Fitting a nanobody to a DUF952 protein

The site on this target, a DUF952 domain-containing protein from Bacteroidota, mixes greasy side chains with charged and polar ones across helices, strands and loops. The chemical problem is to cover the greasy groups while giving buried polar groups partners to replace the water they lose. Every structure and every change in binding described here is computed, not measured.

Target sequence: MIYHLISEAAWNKQIHERVLKVPSLEVEGFIHCCTQQQIEGVLSRYFKGQTDLLVLAIDEHKLEAELRLEKSTNDELFPHVYGAINKGAILSVNRVGKQN

Starting nanobody: QVQLQESGGGLVQAGESLRLSCAASGGTISSYALGWFRQAPGKEREFVASITSSGSWTYAMDFVKGRFTISRDNSKNTLYLQMNSLKPEDTAVYYCAAERSKALILEESDVDYWGQGTQVTVSS

Computed backbone of the complex, before any changes:
């Protein structure tokens, strides 16, 4: 299981599409994902102060695009998806929040 | 040894609210990621929601879709689950869980301490 963080607005714009595309696919050639253990770190580094965030739970065995584990932030290996993510690989869309 | 005890379960009608509490004793829970699992009759126990040890981030499964709010109060050594707009499919025994980690999402096999469970029954 790998995970992708996305705003609710960005997700809703593509709710009816067969695949998910995000800007990093055009700019870097892949979609940034993370492992379960990496989610909190990604949230704290890149999404602090943001609301209405979603976590996509992705079954890597159902991906049509190539998955690579590549060195990134903090010299950790991160899952990178080299192509659009087919919706059939997205098992659930879950909400992330903050305690008040 | 930490001991967890749920309370606040009961019988309610669809659309109503309940607040579950999970009180910890025998130790503090401030270094633990906390969460709620539920088990409906004849089904596997399933993850519902979690909150990090720091309280900075919460996570909830899509099937509750904003209806449930998890929170913690470390000064009271207590975890909460506010359940709004309850549906008959929310009927289950609800378990609180503690895992000594910084994880956001809890896995059943990684849980260190379980509560005894509290029954929530939602009638149509």
């Amino acid at each position: 299981m790998i995970y992708h963080l996305i705003s609710e607005a960005a997700w809703n714009k593509q709710i009816h599409e067969r695949v998910l595309k995000v800007p990093s696919l055009e700019v870097e050639g892949f979609i940034h994902c993370c492992t379960q253990q990496q989610i909190e770190g990604v949230l704290s580094r890149y999404f602090k102060g943001q609301t209405d965030l979603l976590v996509l739970a992705i079954d890597e065995h159902k991906l049509e695009a190539e998955l690579r584990l590549e060195k990134s932030t903090n010299d950790e290996l991160f899952p990178h998806v080299y192509g659009a993510i087919n919706k059939g690989a997205i098992l659930s869309v879950n909400r992330v929040g903050k305690q008040n | 040894q930490v001991q967890l005890q749920e309370s606040g379960g009961g019988l309610v009608q669809a659309g109503e609210s309940l607040r579950l509490s999970c009180a910890a004793s025998g130790g503090t829970i401030s270094s633990y990621a906390l969460g709620w699992f539920r088990q409906a009759p004849g089904k596997e126990r399933e993850f519902v929601a979690s909150i990090t040890s720091s309280g900075s981030w919460t996570y909830a499964m899509d099937f509750v879709k904003g209806r449930f709010t998890i929170s913690r109060d470390n000064s009271k050594n207590t975890l909460y689950l506010q359940m709004n707009s309850l549906k008959p499919e929310d009927t289950a025994v609800y378990y609180c869980a503690a895992e000594r980690s910084k994880a956001l999402i809890l896995e059943e096999s990684d849980v260190d301490y379980w509560g005894q469970g509290t029954q929530v029954t939602v009638s149509s």

Numbering runs sequentially along each chain and follows no antibody scheme. The starting model sets the binder's CDR2 and nearby framework along the target's Asn94 to Gln99, while CDR3 reaches the helix around target Gln36. This design is the initial running best.

1. What follows from Ser56Ala, Tyr59Asn and Leu104Ile together? In CDR2, Ser56 grazes the target's Gly97, Lys98 and Gln99, while Tyr59 packs against target Val55 and Asn94 and hydrogen-bonds to the latter. Leu104, in CDR3, brushes target Ile39 and Leu43. Result: the mutant is expected to be a weaker binder than the running best and is dropped. It has no reliable pose from which to read contacts. Losing the tyrosine ring is a plausible cause, but the edits cannot be separated.

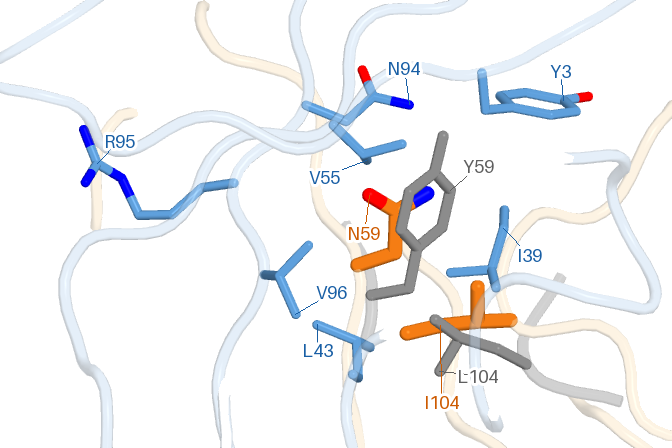
Tyr59Asn and Leu104Ile near target Ile39, Leu43, Val55 and Asn94, with old side chains gray, new ones orange and target residues blue. Dashes in these pictures mark polar contacts in a single prediction; the description keeps to bonds found in a majority of the models.

2. How does the binder respond to Gly55Ser in CDR2 with Lys102Arg and Leu106Asn in CDR3? The old residues make only glancing contact, with the target's Gln99, Glu40 and Gln36 respectively. Result: predicted affinity decreases, so the running best stands. The mutant cannot be placed with confidence, and such faint contacts do not explain why. An effect on loop shape is possible.

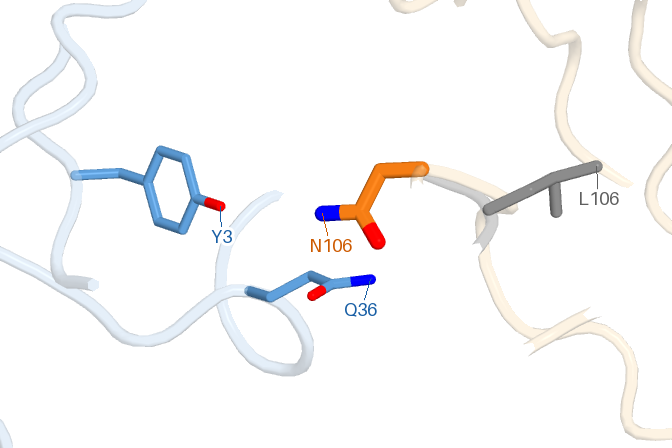
Leu106Asn, overlaid on the earlier pose, with target Tyr3 and Gln36.

3. What do Ile51Val, Tyr59Thr and Leu106Asp do? Ile51, in CDR2, rests against target Gln99, Tyr59 lies on target Val55 and Asn94, and Leu106 skims target Gln36. Result: the combination is predicted to impair binding and is set aside. No dependable pose emerges. Valine and threonine are smaller than the residues they replace and may leave gaps, though the new charge could also contribute.

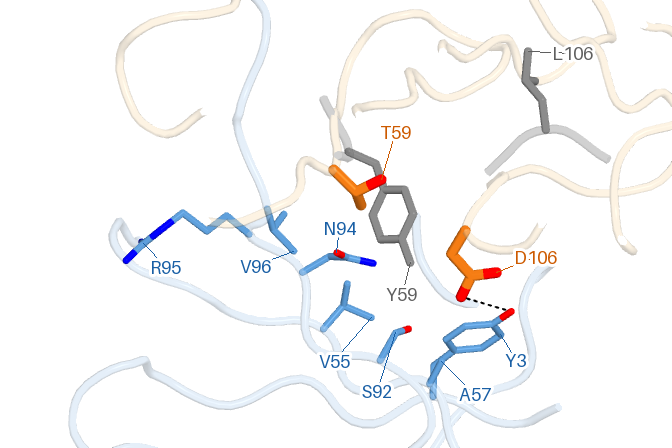
Tyr59Thr and Leu106Asp with target Tyr3, Val55, Asn94 and Val96.

4. What happens with Ile51Asn, Ser56Glu and Tyr59Asp, all in CDR2? Ile51 packs against target Gln99, Ser56 lightly meets target Gly97 to Gln99, and Tyr59 covers target Val55 and bonds to Asn94. Result: this mutant scores below the running best in predicted binding and is discarded. Its placement is uncertain. Polar groups probably substitute poorly for packing surfaces here, although Tyr59 has never been changed alone and its share is unknown.

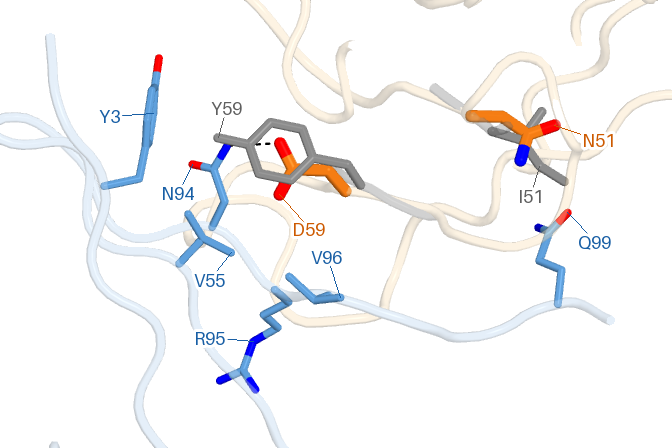
Tyr59Asp and Ile51Asn with target Val55, Asn94 and Gln99.

5. What does Ser56Leu do alone? The small, polar serine only just reaches the target's Gly97, Lys98 and Gln99. Result: predicted affinity decreases, and the starting design remains the running best. The model gives no trustworthy pose, so contacts offer no explanation. Leucine seems unfavorable in this particular sequence.

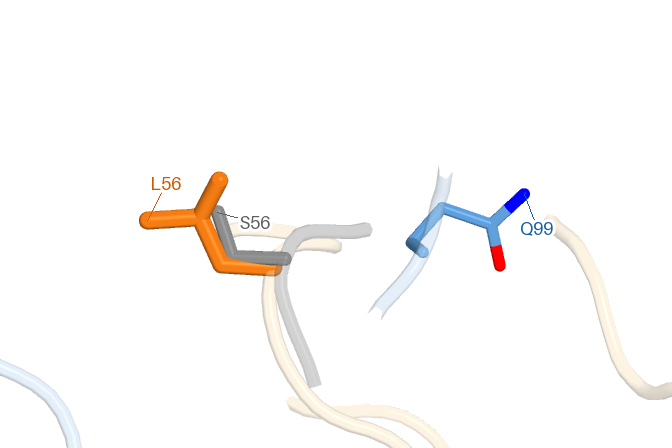
Ser56Leu beside target Gln99.

6. What is the effect of Gly55Asp? This CDR2 glycine has no side chain and makes marginal contact with target Gln99. Result: the mutant is expected to be a stronger binder and becomes the running best. Asp55 hydrogen-bonds to target Ser44, and binder Ser56 gains a backbone-to-backbone hydrogen bond with target Gln99. The aspartate also sits near the like charge of target Glu40, but the new bonds appear to outweigh any repulsion.

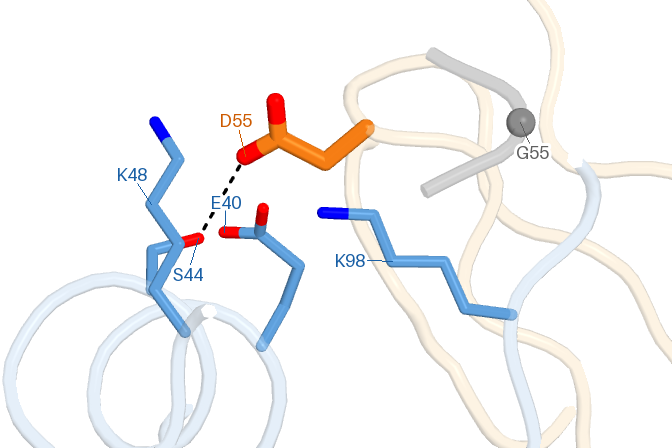
Gly55Asp, with the old binder overlaid on the new pose, among target Glu40, Ser44, Lys48 and Lys98.

7. With Asp55 in place, how does Ser56Leu fare? Ser56 now shares a backbone hydrogen bond with target Gln99. Result: the edit is predicted to impair binding sharply and is not kept. No convincing pose is found. Leucine has the same backbone bonding groups as serine, so the contacts leave the loss unexplained.

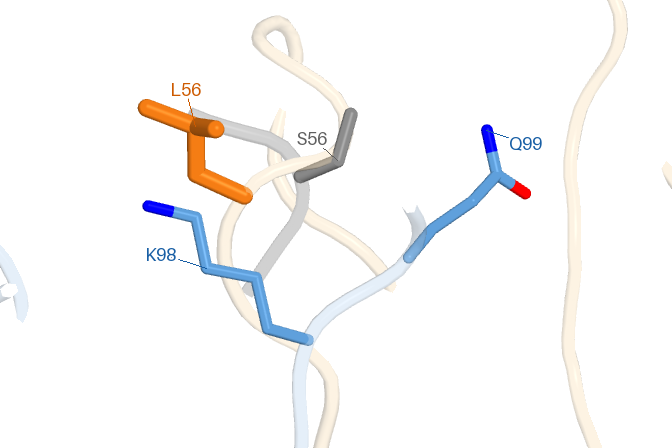
Ser56Leu, overlaid on the earlier pose, with target Lys98 and Gln99.

8. What comes of Trp57Phe? This CDR2 tryptophan packs against the target's Leu43, Lys48, Val96 and Lys98. Result: predicted affinity decreases steeply, and tryptophan stays. The mutant lacks a credible pose. Phenylalanine is aromatic but smaller and has no ring NH, so it probably cannot bridge the target's helix and strand as the indole does.

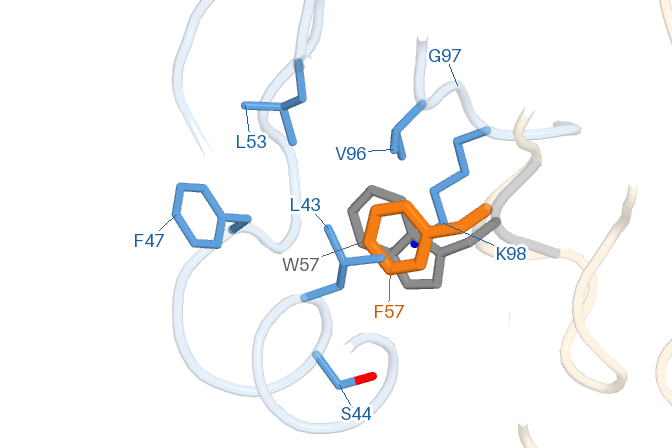
Trp57Phe, overlaid on the earlier pose, among target Leu43, Phe47, Val96 and Lys98.

9. How do Asp55Gly, Ser56Arg and Ala103Ser act together? Asp55 bonds to target Ser44 near Glu40, Ser56 pairs its backbone with target Gln99, and Ala103 in CDR3 has no persistent target contact. Result: the mutant is expected to be a much weaker binder, leaving the running best unchanged. Its pose is unresolved. Undoing Gly55Asp probably accounts for part of the loss, and an arginine near target Lys98 might add repulsion.

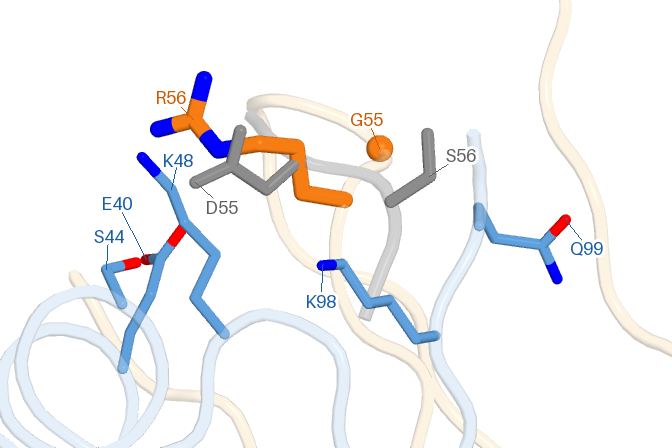
Ser56Arg and Asp55Gly with target Glu40, Ser44, Lys98 and Gln99.

10. What does Thr52Ser change? Thr52, in CDR2, packs against target Glu40, and the edit removes a methyl group while keeping the hydroxyl. Result: predicted affinity increases, and this mutant takes over as the running best. Ser52 makes only light contact with Glu40. Reduced contact does not itself explain a gain, but the smaller residue may ease crowding beside the carboxylate.

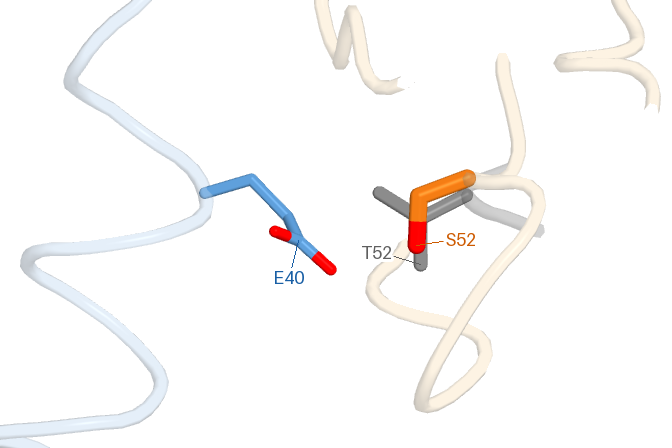
Thr52Ser beside target Glu40.

11. What follows from Ile51Val, Ser54Thr and Asp55Phe in CDR2? Ile51 leans on target Gln99, Ser54 hydrogen-bonds to target Glu40, and Asp55, close to that glutamate, bonds to target Ser44. Result: in predicted binding the mutant scores far below the running best, and it is dropped. It cannot be positioned reliably. Phenylalanine removes the like charge but cannot keep the Ser44 bond, a likely cost, though the other edits may matter too.

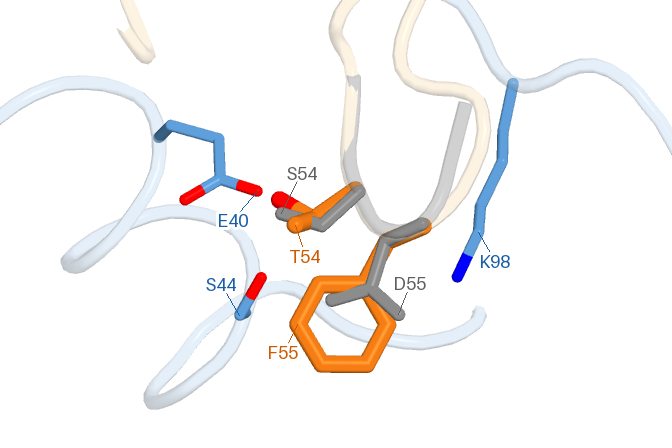
Asp55Phe and Ser54Thr, overlaid on the earlier pose, with target Glu40, Ser44 and Lys98.

12. How does Trp57Gln fare? In the running best, Trp57 packs against target Glu40, Leu43, Lys48, Val96 and Lys98 and hydrogen-bonds to Ser44. Result: the mutant is expected to be a far weaker binder and is not carried forward. No firm pose results. Glutamine can donate a hydrogen bond but lacks a broad ring. Taken with Trp57Phe, this suggests that neither polarity nor a smaller ring replaces the whole indole.

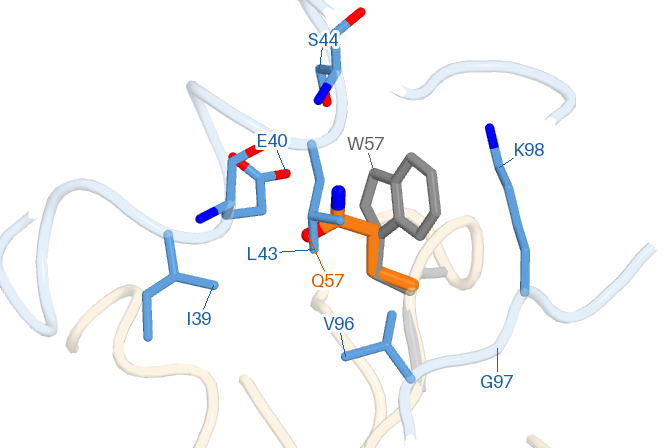
Trp57Gln, overlaid on the earlier pose, among target Glu40, Leu43, Ser44, Val96 and Lys98.

13. What is the effect of Ile105Ser? This CDR3 isoleucine packs against the target's Tyr3, Gln36 and Ile39, and its backbone hydrogen-bonds to Gln36. Result: predicted affinity decreases greatly, so isoleucine is retained. Ser105 keeps the backbone bond but loses the packing. Elsewhere, binder Ser52 gains a hydrogen bond to target Glu40, and Trp57 loses touch with target Lys48. The likely cause is that serine leaves a nonpolar patch uncovered.

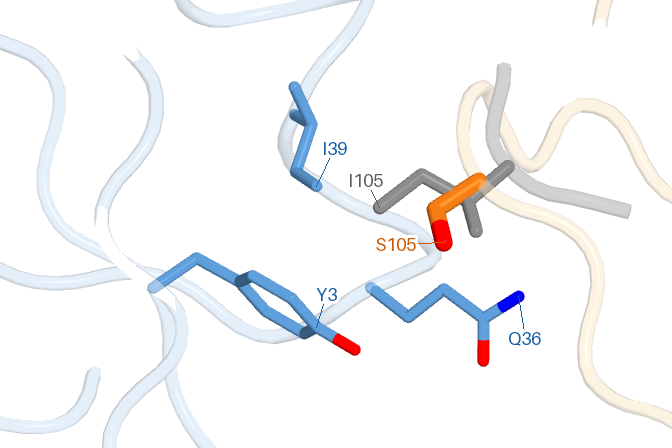
Ile105Ser with target Tyr3, Gln36 and Ile39.

14. What do Ser56Leu, Arg100Lys and Ala103Asp do in combination? Ser56 has its backbone bond to target Gln99, while the CDR3 residues Arg100 and Ala103 make no lasting target contact. Result: the set is predicted to improve binding, and the mutant becomes the running best. Leu56 keeps the backbone bond and adds packing against Gln99, Asp103 packs against target Gln37, and Lys100 makes no steady contact. The added contacts may help, but no edit can be credited alone. Since Ser56Leu fared poorly by itself, its effect may depend on the CDR3 edits or on Ser52.

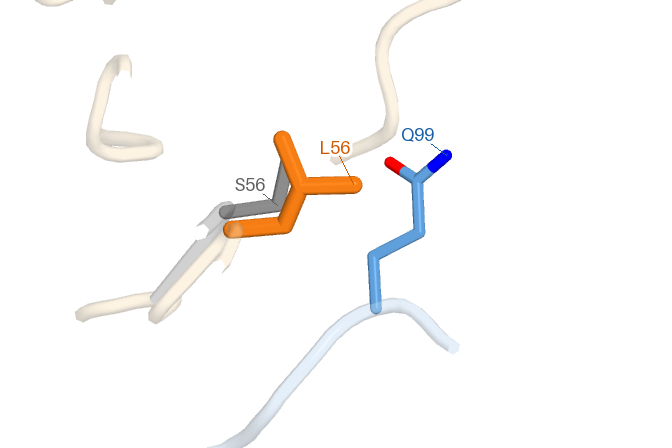
Ser56Leu next to target Gln99.

15. What happens with Ser52Met, Leu56Tyr and Ile105Val? Ser52 grazes target Glu40, Leu56 packs against and bonds to target Gln99, and Ile105 covers target Tyr3, Gln36 and Ile39. Result: this mutant scores well below the running best in predicted binding, a large loss, and is discarded. Met52 packs against Glu40, Tyr56 preserves the Gln99 contacts, and Val105 holds only Gln36. Binder Asp55 and Trp57 lose their bonds to target Ser44, and Trp57 leaves target Lys48. Crowding at position 52 and lost packing at 105 would both fit earlier mutants, but neither is isolated here.

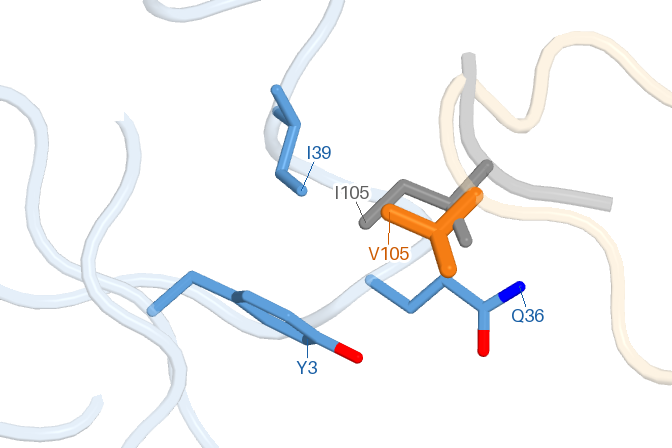
Ile105Val with target Tyr3, Gln36 and Ile39.

16. What does Ile51Trp do? Ile51 packs against target Gln99 from the start of CDR2. Result: the edit is predicted to impair binding severely, and the running best stands. Trp51 still meets Gln99, but the pose shifts. Binder Asp55 moves away from target Glu40 and loses its bond to Ser44, and Leu56 stops packing against Gln99. The bulky ring probably pushes the loop out of position.

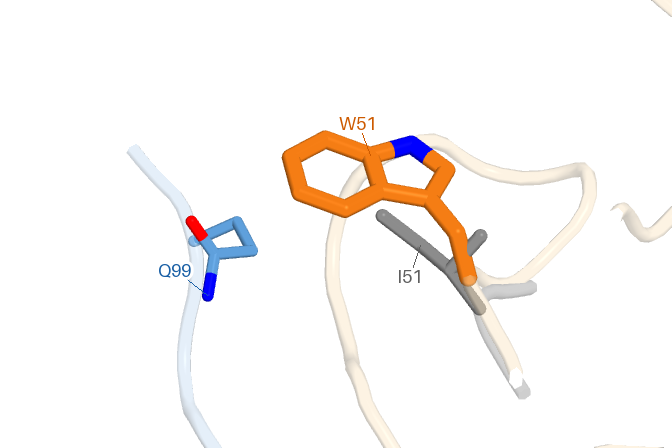
Ile51Trp beside target Gln99.

The overall best is mutant 14, which carries Thr52Ser, Gly55Asp, Ser56Leu, Arg100Lys and Ala103Asp. It is expected to be a much stronger binder than the start, although its modelled interface is only moderately certain.

Final nanobody: QVQLQESGGGLVQAGESLRLSCAASGGTISSYALGWFRQAPGKEREFVASISSSDLWTYAMDFVKGRFTISRDNSKNTLYLQMNSLKPEDTAVYYCAAEKSKDLILEESDVDYWGQGTQVTVSS

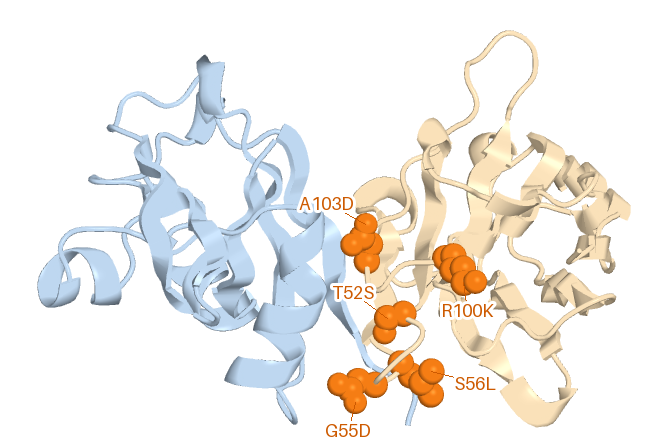
The whole final complex, with the target pale blue, the binder pale orange and side chains that differ from the start as orange spheres.

The predictions favor a binder that pairs its backbone with the target's Arg95, Gly97 and Gln99, here through Ala60, Thr58 and Leu56, and anchors that pairing with well-fitted side chains. Single edits give the clearest support to tryptophan at binder position 57, spanning target Leu43, Val96 and Lys98, and isoleucine at 105, covering target Tyr3, Gln36 and Ile39. They also favor aspartate at 55 to bond with target Ser44, and a small serine at 52 beside target Glu40.

Tyr59 over target Val55 and Asn94, and Ser54 bonded to target Glu40, look worth keeping, though they were changed only alongside other residues. Leu56, Lys100 and Asp103 are favored only as a set. The predictions argue against shrinking Trp57 or Ile105, replacing Ile51 with a bulky ring, or giving up the Ser44 bond merely to remove a like charge near Glu40.